# Side-chain changes in a minibinder against a YqcC-like protein

The target was a YqcC-like domain-containing protein from *Pseudoalteromonas*, possibly a single domain of it. Its binding site combined largely hydrophobic helical surfaces with neighbouring loops.

Target sequence: MNSELLIQLDELETCLKATGLWQDEPISAKALTSTEPFCCDTMTFAQWLQFVFLGKMRTMVESGEALPENMAIAPMAEMVLSEHLYFNAVHQCLKNLDNTIAKSA

Starting 86-residue minibinder: SLPGETPEERRDRVAVRNARALAKALTSVLKYFIPDEESIRQYARKLRDMIRKAAEGLSEEAREKLREILRGFFRKVDEIIREKRQ

The two are predicted to dock like this:
């Protein structure tokens, strides 16, 4: 189990909470059935990180499954959050994840 | 904006940058997050439609760059699907 990745996923969660992007209410089951990239028709990128990305990544790390060799999620923050007050914090967390995954491949 | 860049040139540059980011990000997660071939193809077609819509009103040079991004993206999607069949 790669403990550094789990710590960085926890840091992303903490970052989303500290910046006000974390949602305490559950997302609807219908939102999760989206066929659009990153569920962009039913949720924000921050919601996708919270309700889809974090869970998938934690499961993959904990199970010892192969991780993405070329993960590139940080550029999404540049696209959708670049004008937001909280861009730099979230972007740095995602860059750390992308870089750590690249090293462990 | 860059020095000497017109608003039209900025719009072109940003659209191309965004399309590259979207294609790269989706490619990086498709294989691992989406379990079946049909769903992978659906996500890929939706990305194409988003990029084609973003291309409306851009210069021909920017539109050609977006087409090249899409060609590269679909090559990677085809590779991912081949890997899942094996």
């Amino acid at each position: 189990m790669n403990s550094e990745l789990l710590i960085q996923l926890d840091e992303l969660e903490t970052c989303l909470k500290a910046t006000g992007l974390w949602q305490d209410e559950p997302i609807s089951a219908k939102a999760l059935t989206s066929t659009e990239p990153f569920c962009c028709d039913t949720m924000t990128f921050a919601q996708w990180l919270q309700f889809v990305f974090l869970g998938k990544m934690r499961t993959m790390v904990e199970s010892g499954e192969a991780l993405p060799e070329n993960m590139a999620i940080a550029p999404m923050a540049e696209m959708v959050l670049s004008e937001h007050l909280y861009f730099n914090a979230v972007h740095q967390c995602l860059k750390n994840l992308d870089n750590t995954i690249a090293k462990s491949a | 904006s860059l020095p000497g860049e017109t608003p039209e040139e900025r719009r072109d540059r940003v659209a191309v940058r965004n399309a590259r980011a979207l294609a790269k990000a989706l490619t990086s997660v498709l294989k691992y997050f989406i379990p079946d071939e049909e769903s992978i193809r659906q996500y890929a077609r939706k990305l194409r439609d988003m990029i084609r819509k973003a291309a409306e009103g851009l210069s021909e040079e920017a539109r050609e760059k977006l087409r090249e991004i899409l060609r590269g993206f679909f090559r990677k999607v085809d590779e991912i699907i081949r890997e899942k069949r094996q």

All structures and binding outcomes were predicted, and none was measured. Each variant of the binder was built on, and compared with, the best design so far, termed the baseline.

## p.Ala25Ile

The p.Ala25Ile variant was predicted to leave the binder less able to bind the target. Ala25, in the binder's first helix, had rested against target Phe38 and Met76, whereas the variant could not be placed reliably. The branched side chain may have lacked room among its existing neighbours.

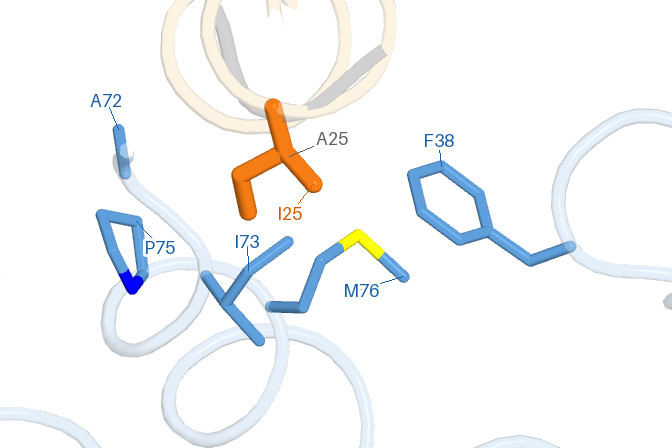
p.Ala25Ile laid onto the earlier pose, with the old side chain gray, the new one orange and target residues, including Phe38 and Met76, blue. In every panel, a dashed line is a polar contact in that particular model; the text goes by what most predictions agree on, which may be fewer bonds.

## p.Ser28Phe + p.Ala54Lys

Together, p.Ser28Phe + p.Ala54Lys gave a worse predicted binder. Binder Ser28 had touched target Met71 and hydrogen-bonded to the Ala72 backbone, a bond the phenylalanine side chain cannot make. Binder Ala54 had no consistent target contact. No dependable complex emerged, and neither change could be blamed separately.

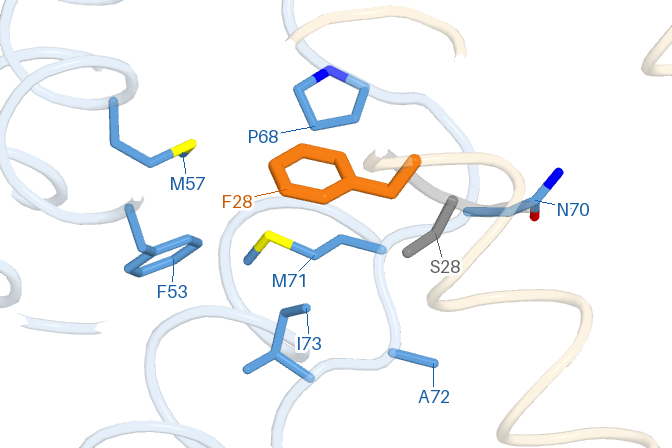
p.Ser28Phe with target Phe53, Met71 and Ala72.

## p.Met50Leu

With p.Met50Leu, computed affinity was lowered relative to the baseline. Met50, in the binder's second helix, had lain against target Pro37 and Cys40. The variant's placement was uncertain, but leucine may have followed this loop less well than the flexible, unbranched methionine.

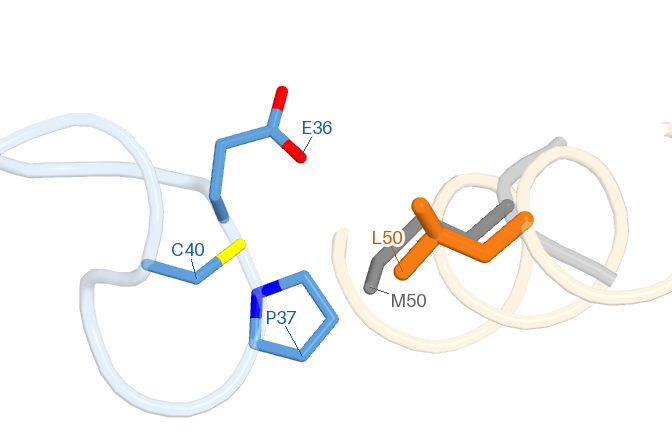
p.Met50Leu with target Glu36, Pro37 and Cys40.

## p.Phe33Glu

Owing to p.Phe33Glu, the modelled complex weakened. Binder Phe33 had nestled among target Trp48, Val52, Phe53, Lys56 and Met57, and the variant had no well-defined binding mode. Exchanging an aromatic ring for a carboxylate was probably costly in this mostly nonpolar pocket.

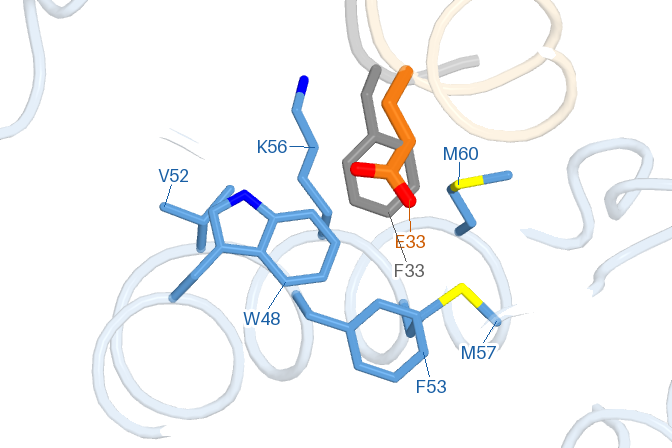
p.Phe33Glu laid onto the earlier pose, with target Trp48, Phe53 and Met57.

## p.Ala21Ile

Versus the baseline, p.Ala21Ile was predicted to be much the stronger binder. In the first helix, Ala21 had reached only target Pro75, while isoleucine also engaged Met76 and Met79, probably covering hydrophobic surface that a methyl group left open. Binder Phe33 also traded target Val52 for Met60. This variant became the baseline.

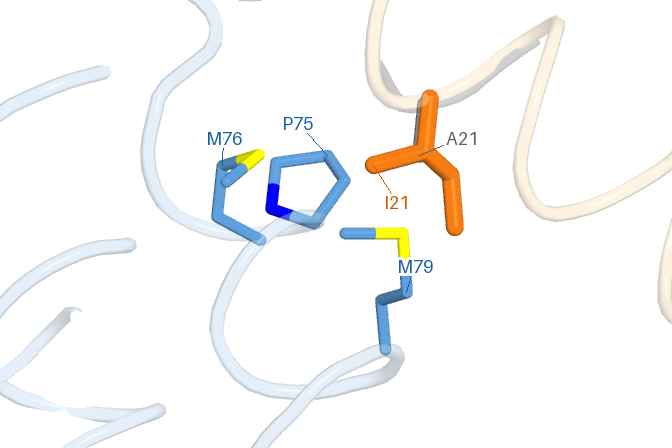
p.Ala21Ile with target Pro75, Met76 and Met79.

## p.Ala25Ile on the Ile21 baseline

Here p.Ala25Ile was expected to leave the binder far less able to bind. Alanine's packing on target Phe38 and Met76 again gave way to an uncertain arrangement, suggesting that binder Ile21, a helical turn away, did not relieve the presumed crowding.

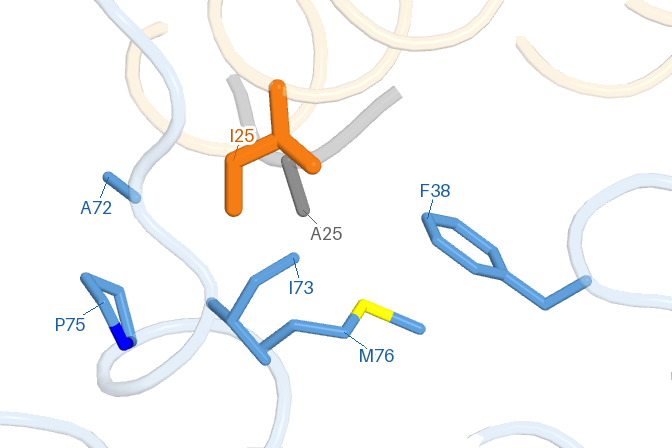
p.Ala25Ile with target Phe38, Ile73 and Met76.

## p.Met50Phe

The change p.Met50Phe yielded a worse binder in the predictions. Methionine's contacts with target Pro37 and Cys40 disappeared, and phenylalanine found no lasting partner. Among other shifts, binder Leu22 lost target Phe38 and binder Val29 lost target Ile73. As with leucine, hydrophobicity alone seemed insufficient at this position.

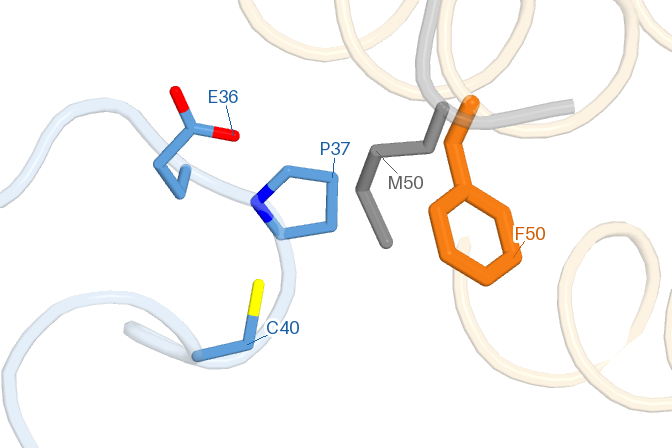
p.Met50Phe with target Glu36, Pro37 and Cys40.

## p.Leu22Val + p.Ala25Met + p.Phe33Glu

With p.Leu22Val + p.Ala25Met + p.Phe33Glu, predicted affinity was sharply lowered. Binder Leu22 and Ala25 had both met target Phe38 and Met76, while binder Phe33 had filled its pocket. The variant, which could not be positioned with confidence, shortened one side chain, enlarged another and charged the third, so their effects were inseparable.

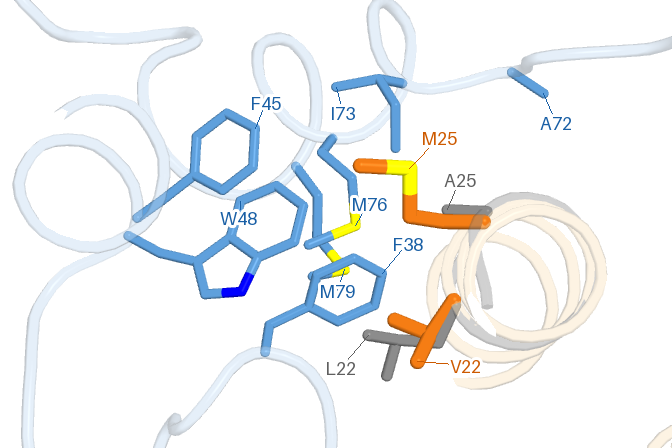
p.Leu22Val + p.Ala25Met laid onto the earlier pose, with target Phe38, Met76 and Met79.

## p.Gln42Arg + p.Tyr43Ser

Owing to p.Gln42Arg + p.Tyr43Ser, the modelled complex strengthened. In the second helix, Arg42 packed against target Thr35, as glutamine had. Binder Tyr43 had lain along target Thr35, Glu36 and Pro37 and hydrogen-bonded to the Ser34 backbone; serine bonded instead to the Thr35 backbone. A short polar side chain may have suited the loop in this setting. Both changes were carried forward.

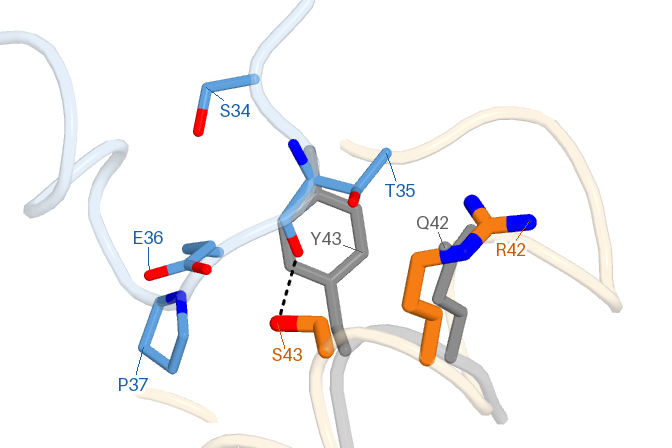
p.Gln42Arg + p.Tyr43Ser with target Ser34, Thr35, Glu36 and Pro37.

## p.Ala25Ile + p.Ser43Tyr

Versus the new baseline, p.Ala25Ile + p.Ser43Tyr was computed to be much the weaker binder. It replaced both the small residue facing target Phe38 and Met76 and the serine bonded to target Thr35. No reliable pose resulted, echoing the earlier Ile25 variants, although either change could have contributed.

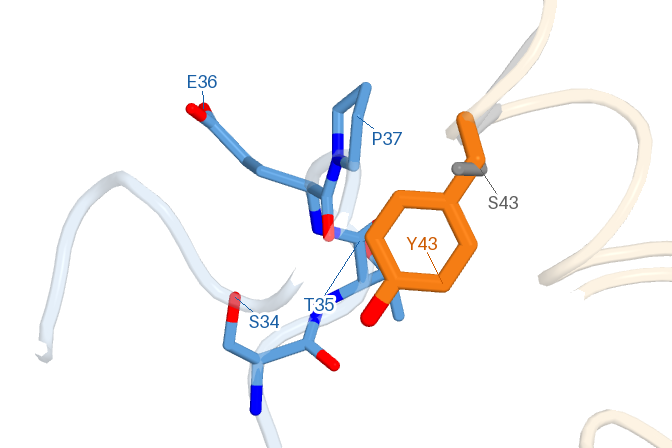
p.Ser43Tyr laid onto the earlier pose, with target Ser34 to Pro37.

## p.Ser43Tyr

Alone, p.Ser43Tyr was predicted to leave the binder less able to bind. Tyrosine recovered its loop packing and its bond to the target Ser34 backbone, at the expense of the bond to Thr35. Because binder Arg42 was retained, this isolated a preference for serine in this background, despite tyrosine's broader contact.

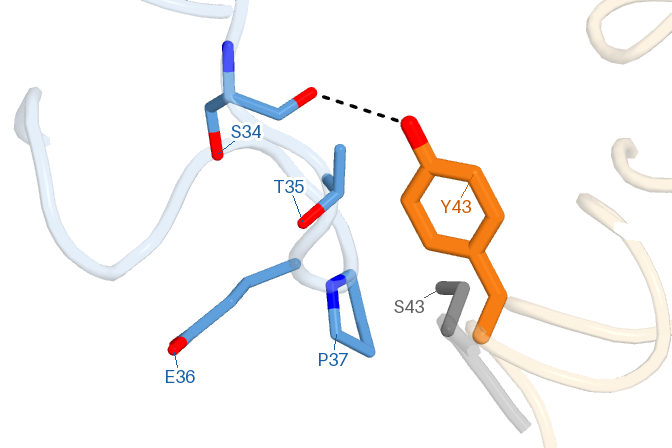
p.Ser43Tyr with target Ser34, Thr35, Glu36 and Pro37.

## p.Ile21Val + p.Phe33Ser + p.Ser43Ala

The combination p.Ile21Val + p.Phe33Ser + p.Ser43Ala gave a far worse predicted binder. It adopted a different pose, in which binder Val21 had no stable contact, Ser33 hydrogen-bonded to the backbone of target Cys40, and binder Ala43 only grazed target Met79. Trimming these side chains together probably removed the anchors that had set the original orientation.

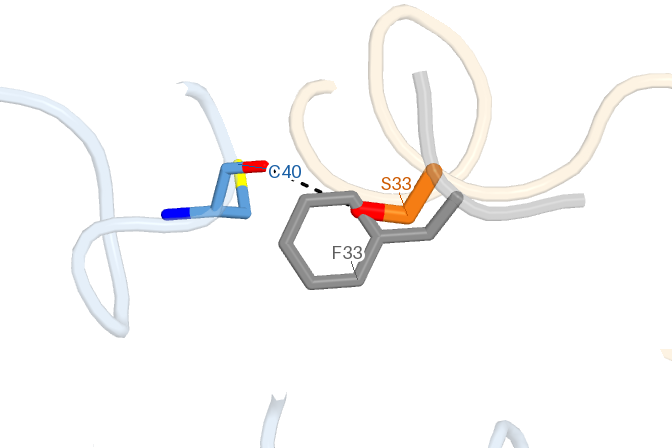
p.Phe33Ser with target Cys40, the old binder laid onto the new pose.

## p.Ala25Ile + p.Leu26Ser + p.Ser43Tyr

With p.Ala25Ile + p.Leu26Ser + p.Ser43Tyr, computed affinity was raised, and all three changes entered the baseline. Binder Ile25 kept alanine's contacts with target Phe38 and Met76 and added Met71, Ala72 and Ile73. Binder Leu26 had pressed on target Pro37 and Phe38, whereas serine merely brushed Phe38. Binder Tyr43 lay against target Glu36 and Pro37, and binder Ser28 moved its hydrogen bond from the target backbone at Ala72 to that at Asn70.

Only p.Leu26Ser distinguished this variant from p.Ala25Ile + p.Ser43Tyr, so it accounted for the reversal in that context. Plausibly, bulky residues at binder positions 25 and 26 competed for space around target Phe38, and shrinking one accommodated the other.

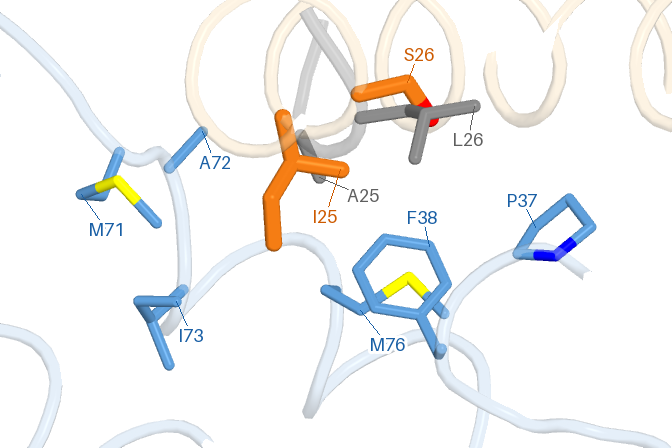
p.Ala25Ile + p.Leu26Ser with target Pro37, Phe38, Met71, Ile73 and Met76.

## p.Asn18Arg + p.Ser28Phe

Owing to p.Asn18Arg + p.Ser28Phe, the modelled complex weakened greatly. Binder Arg18 retained asparagine's contact with target Met79. Binder Phe28 reached target Phe53, Met57, Pro68 and Met71 but forfeited the hydrogen bond to Asn70. Binder Tyr32 also lost target Ala66 and its bond to the Leu67 backbone. The ring may have disturbed the fit along this loop, although its effect was not isolated.

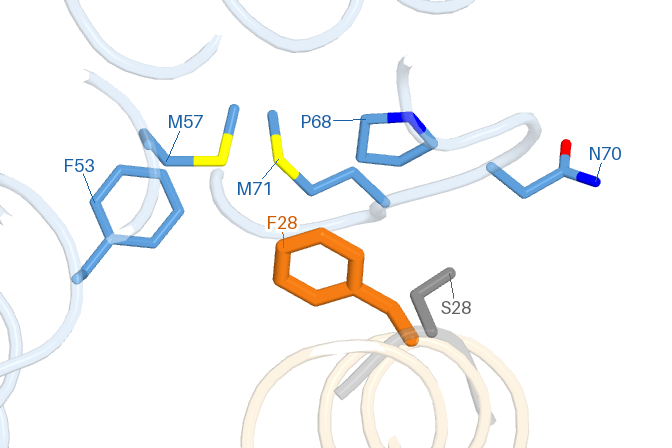
p.Ser28Phe with target Phe53, Met57, Pro68, Asn70 and Met71.

## p.Tyr43Met + p.Leu47Gly

Versus the baseline, p.Tyr43Met + p.Leu47Gly was predicted to be a far weaker binder. Both original residues had contacted target Pro37, with tyrosine also meeting Glu36, and the variant lacked a trustworthy placement. Glycine removes side-chain packing and tends to destabilize helices, but losing the aromatic ring may also have mattered.

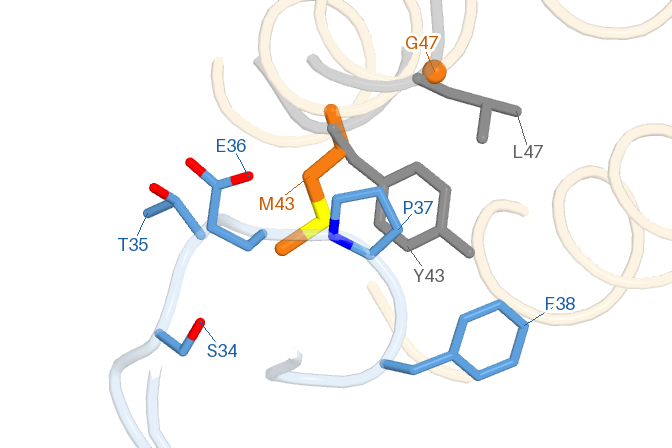
p.Tyr43Met + p.Leu47Gly with target Glu36, Pro37 and Phe38.

## p.Arg42Glu

The p.Arg42Glu variant was expected to leave the binder about as able to bind as before. Arginine had scarcely reached target Thr35, whereas glutamate packed against it and hydrogen-bonded to it. Binder Lys46 also gained a bond to target Thr35. These added contacts did not explain the neutral outcome, and the baseline kept Arg42.

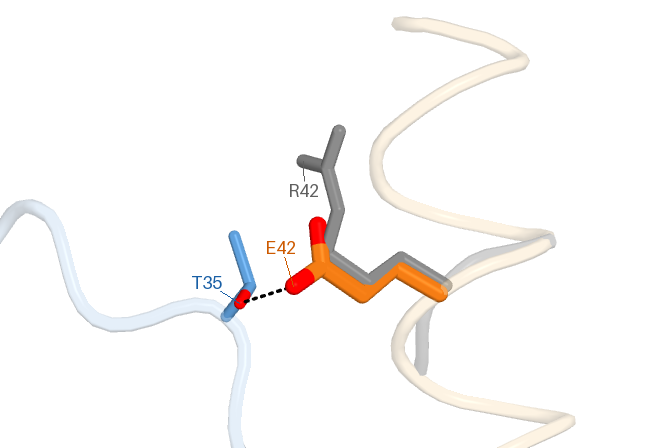
p.Arg42Glu with target Thr35.

## p.Ala21Ile + p.Ala25Ile + p.Leu26Ser + p.Gln42Arg

The best design overall carried these four net changes. Its interface was modelled with confidence, and it was predicted to bind far better than the starting design.

Final sequence: SLPGETPEERRDRVAVRNARILAKISTSVLKYFIPDEESIRRYARKLRDMIRKAAEGLSEEAREKLREILRGFFRKVDEIIREKRQ

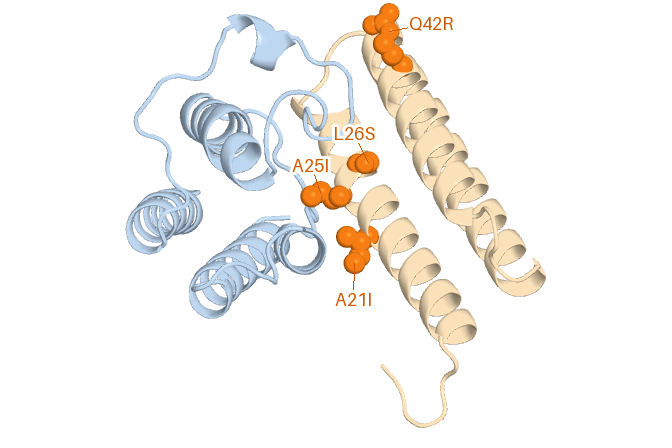
The final complex, with the target pale blue, the binder pale orange and side chains differing from the start as orange spheres.

The predictions favored a first helix bearing well-fitted hydrophobic side chains: Ile21 against target Pro75, Met76 and Met79, and Phe33 in the pocket around target Trp48, Phe53 and Met57. Binder Ile25, between target Phe38 and Met76, was favored only when the neighbouring Leu26 became serine. Binder Ser28 and Tyr32 supplied hydrogen bonds to the target's loop backbone.

On the second helix, the predictions favored flexible Met50 over leucine or phenylalanine, and the best design covered target Pro37 with binder Tyr43, Leu47 and Met50. Serine outperformed tyrosine at position 43 in the one background where they were compared directly, and position 42 accepted either charge. The features to avoid were a charged or small residue at 33, simultaneous bulk at 25 and 26 and, on the weaker evidence of combined changes, phenylalanine at 28 or glycine at 47.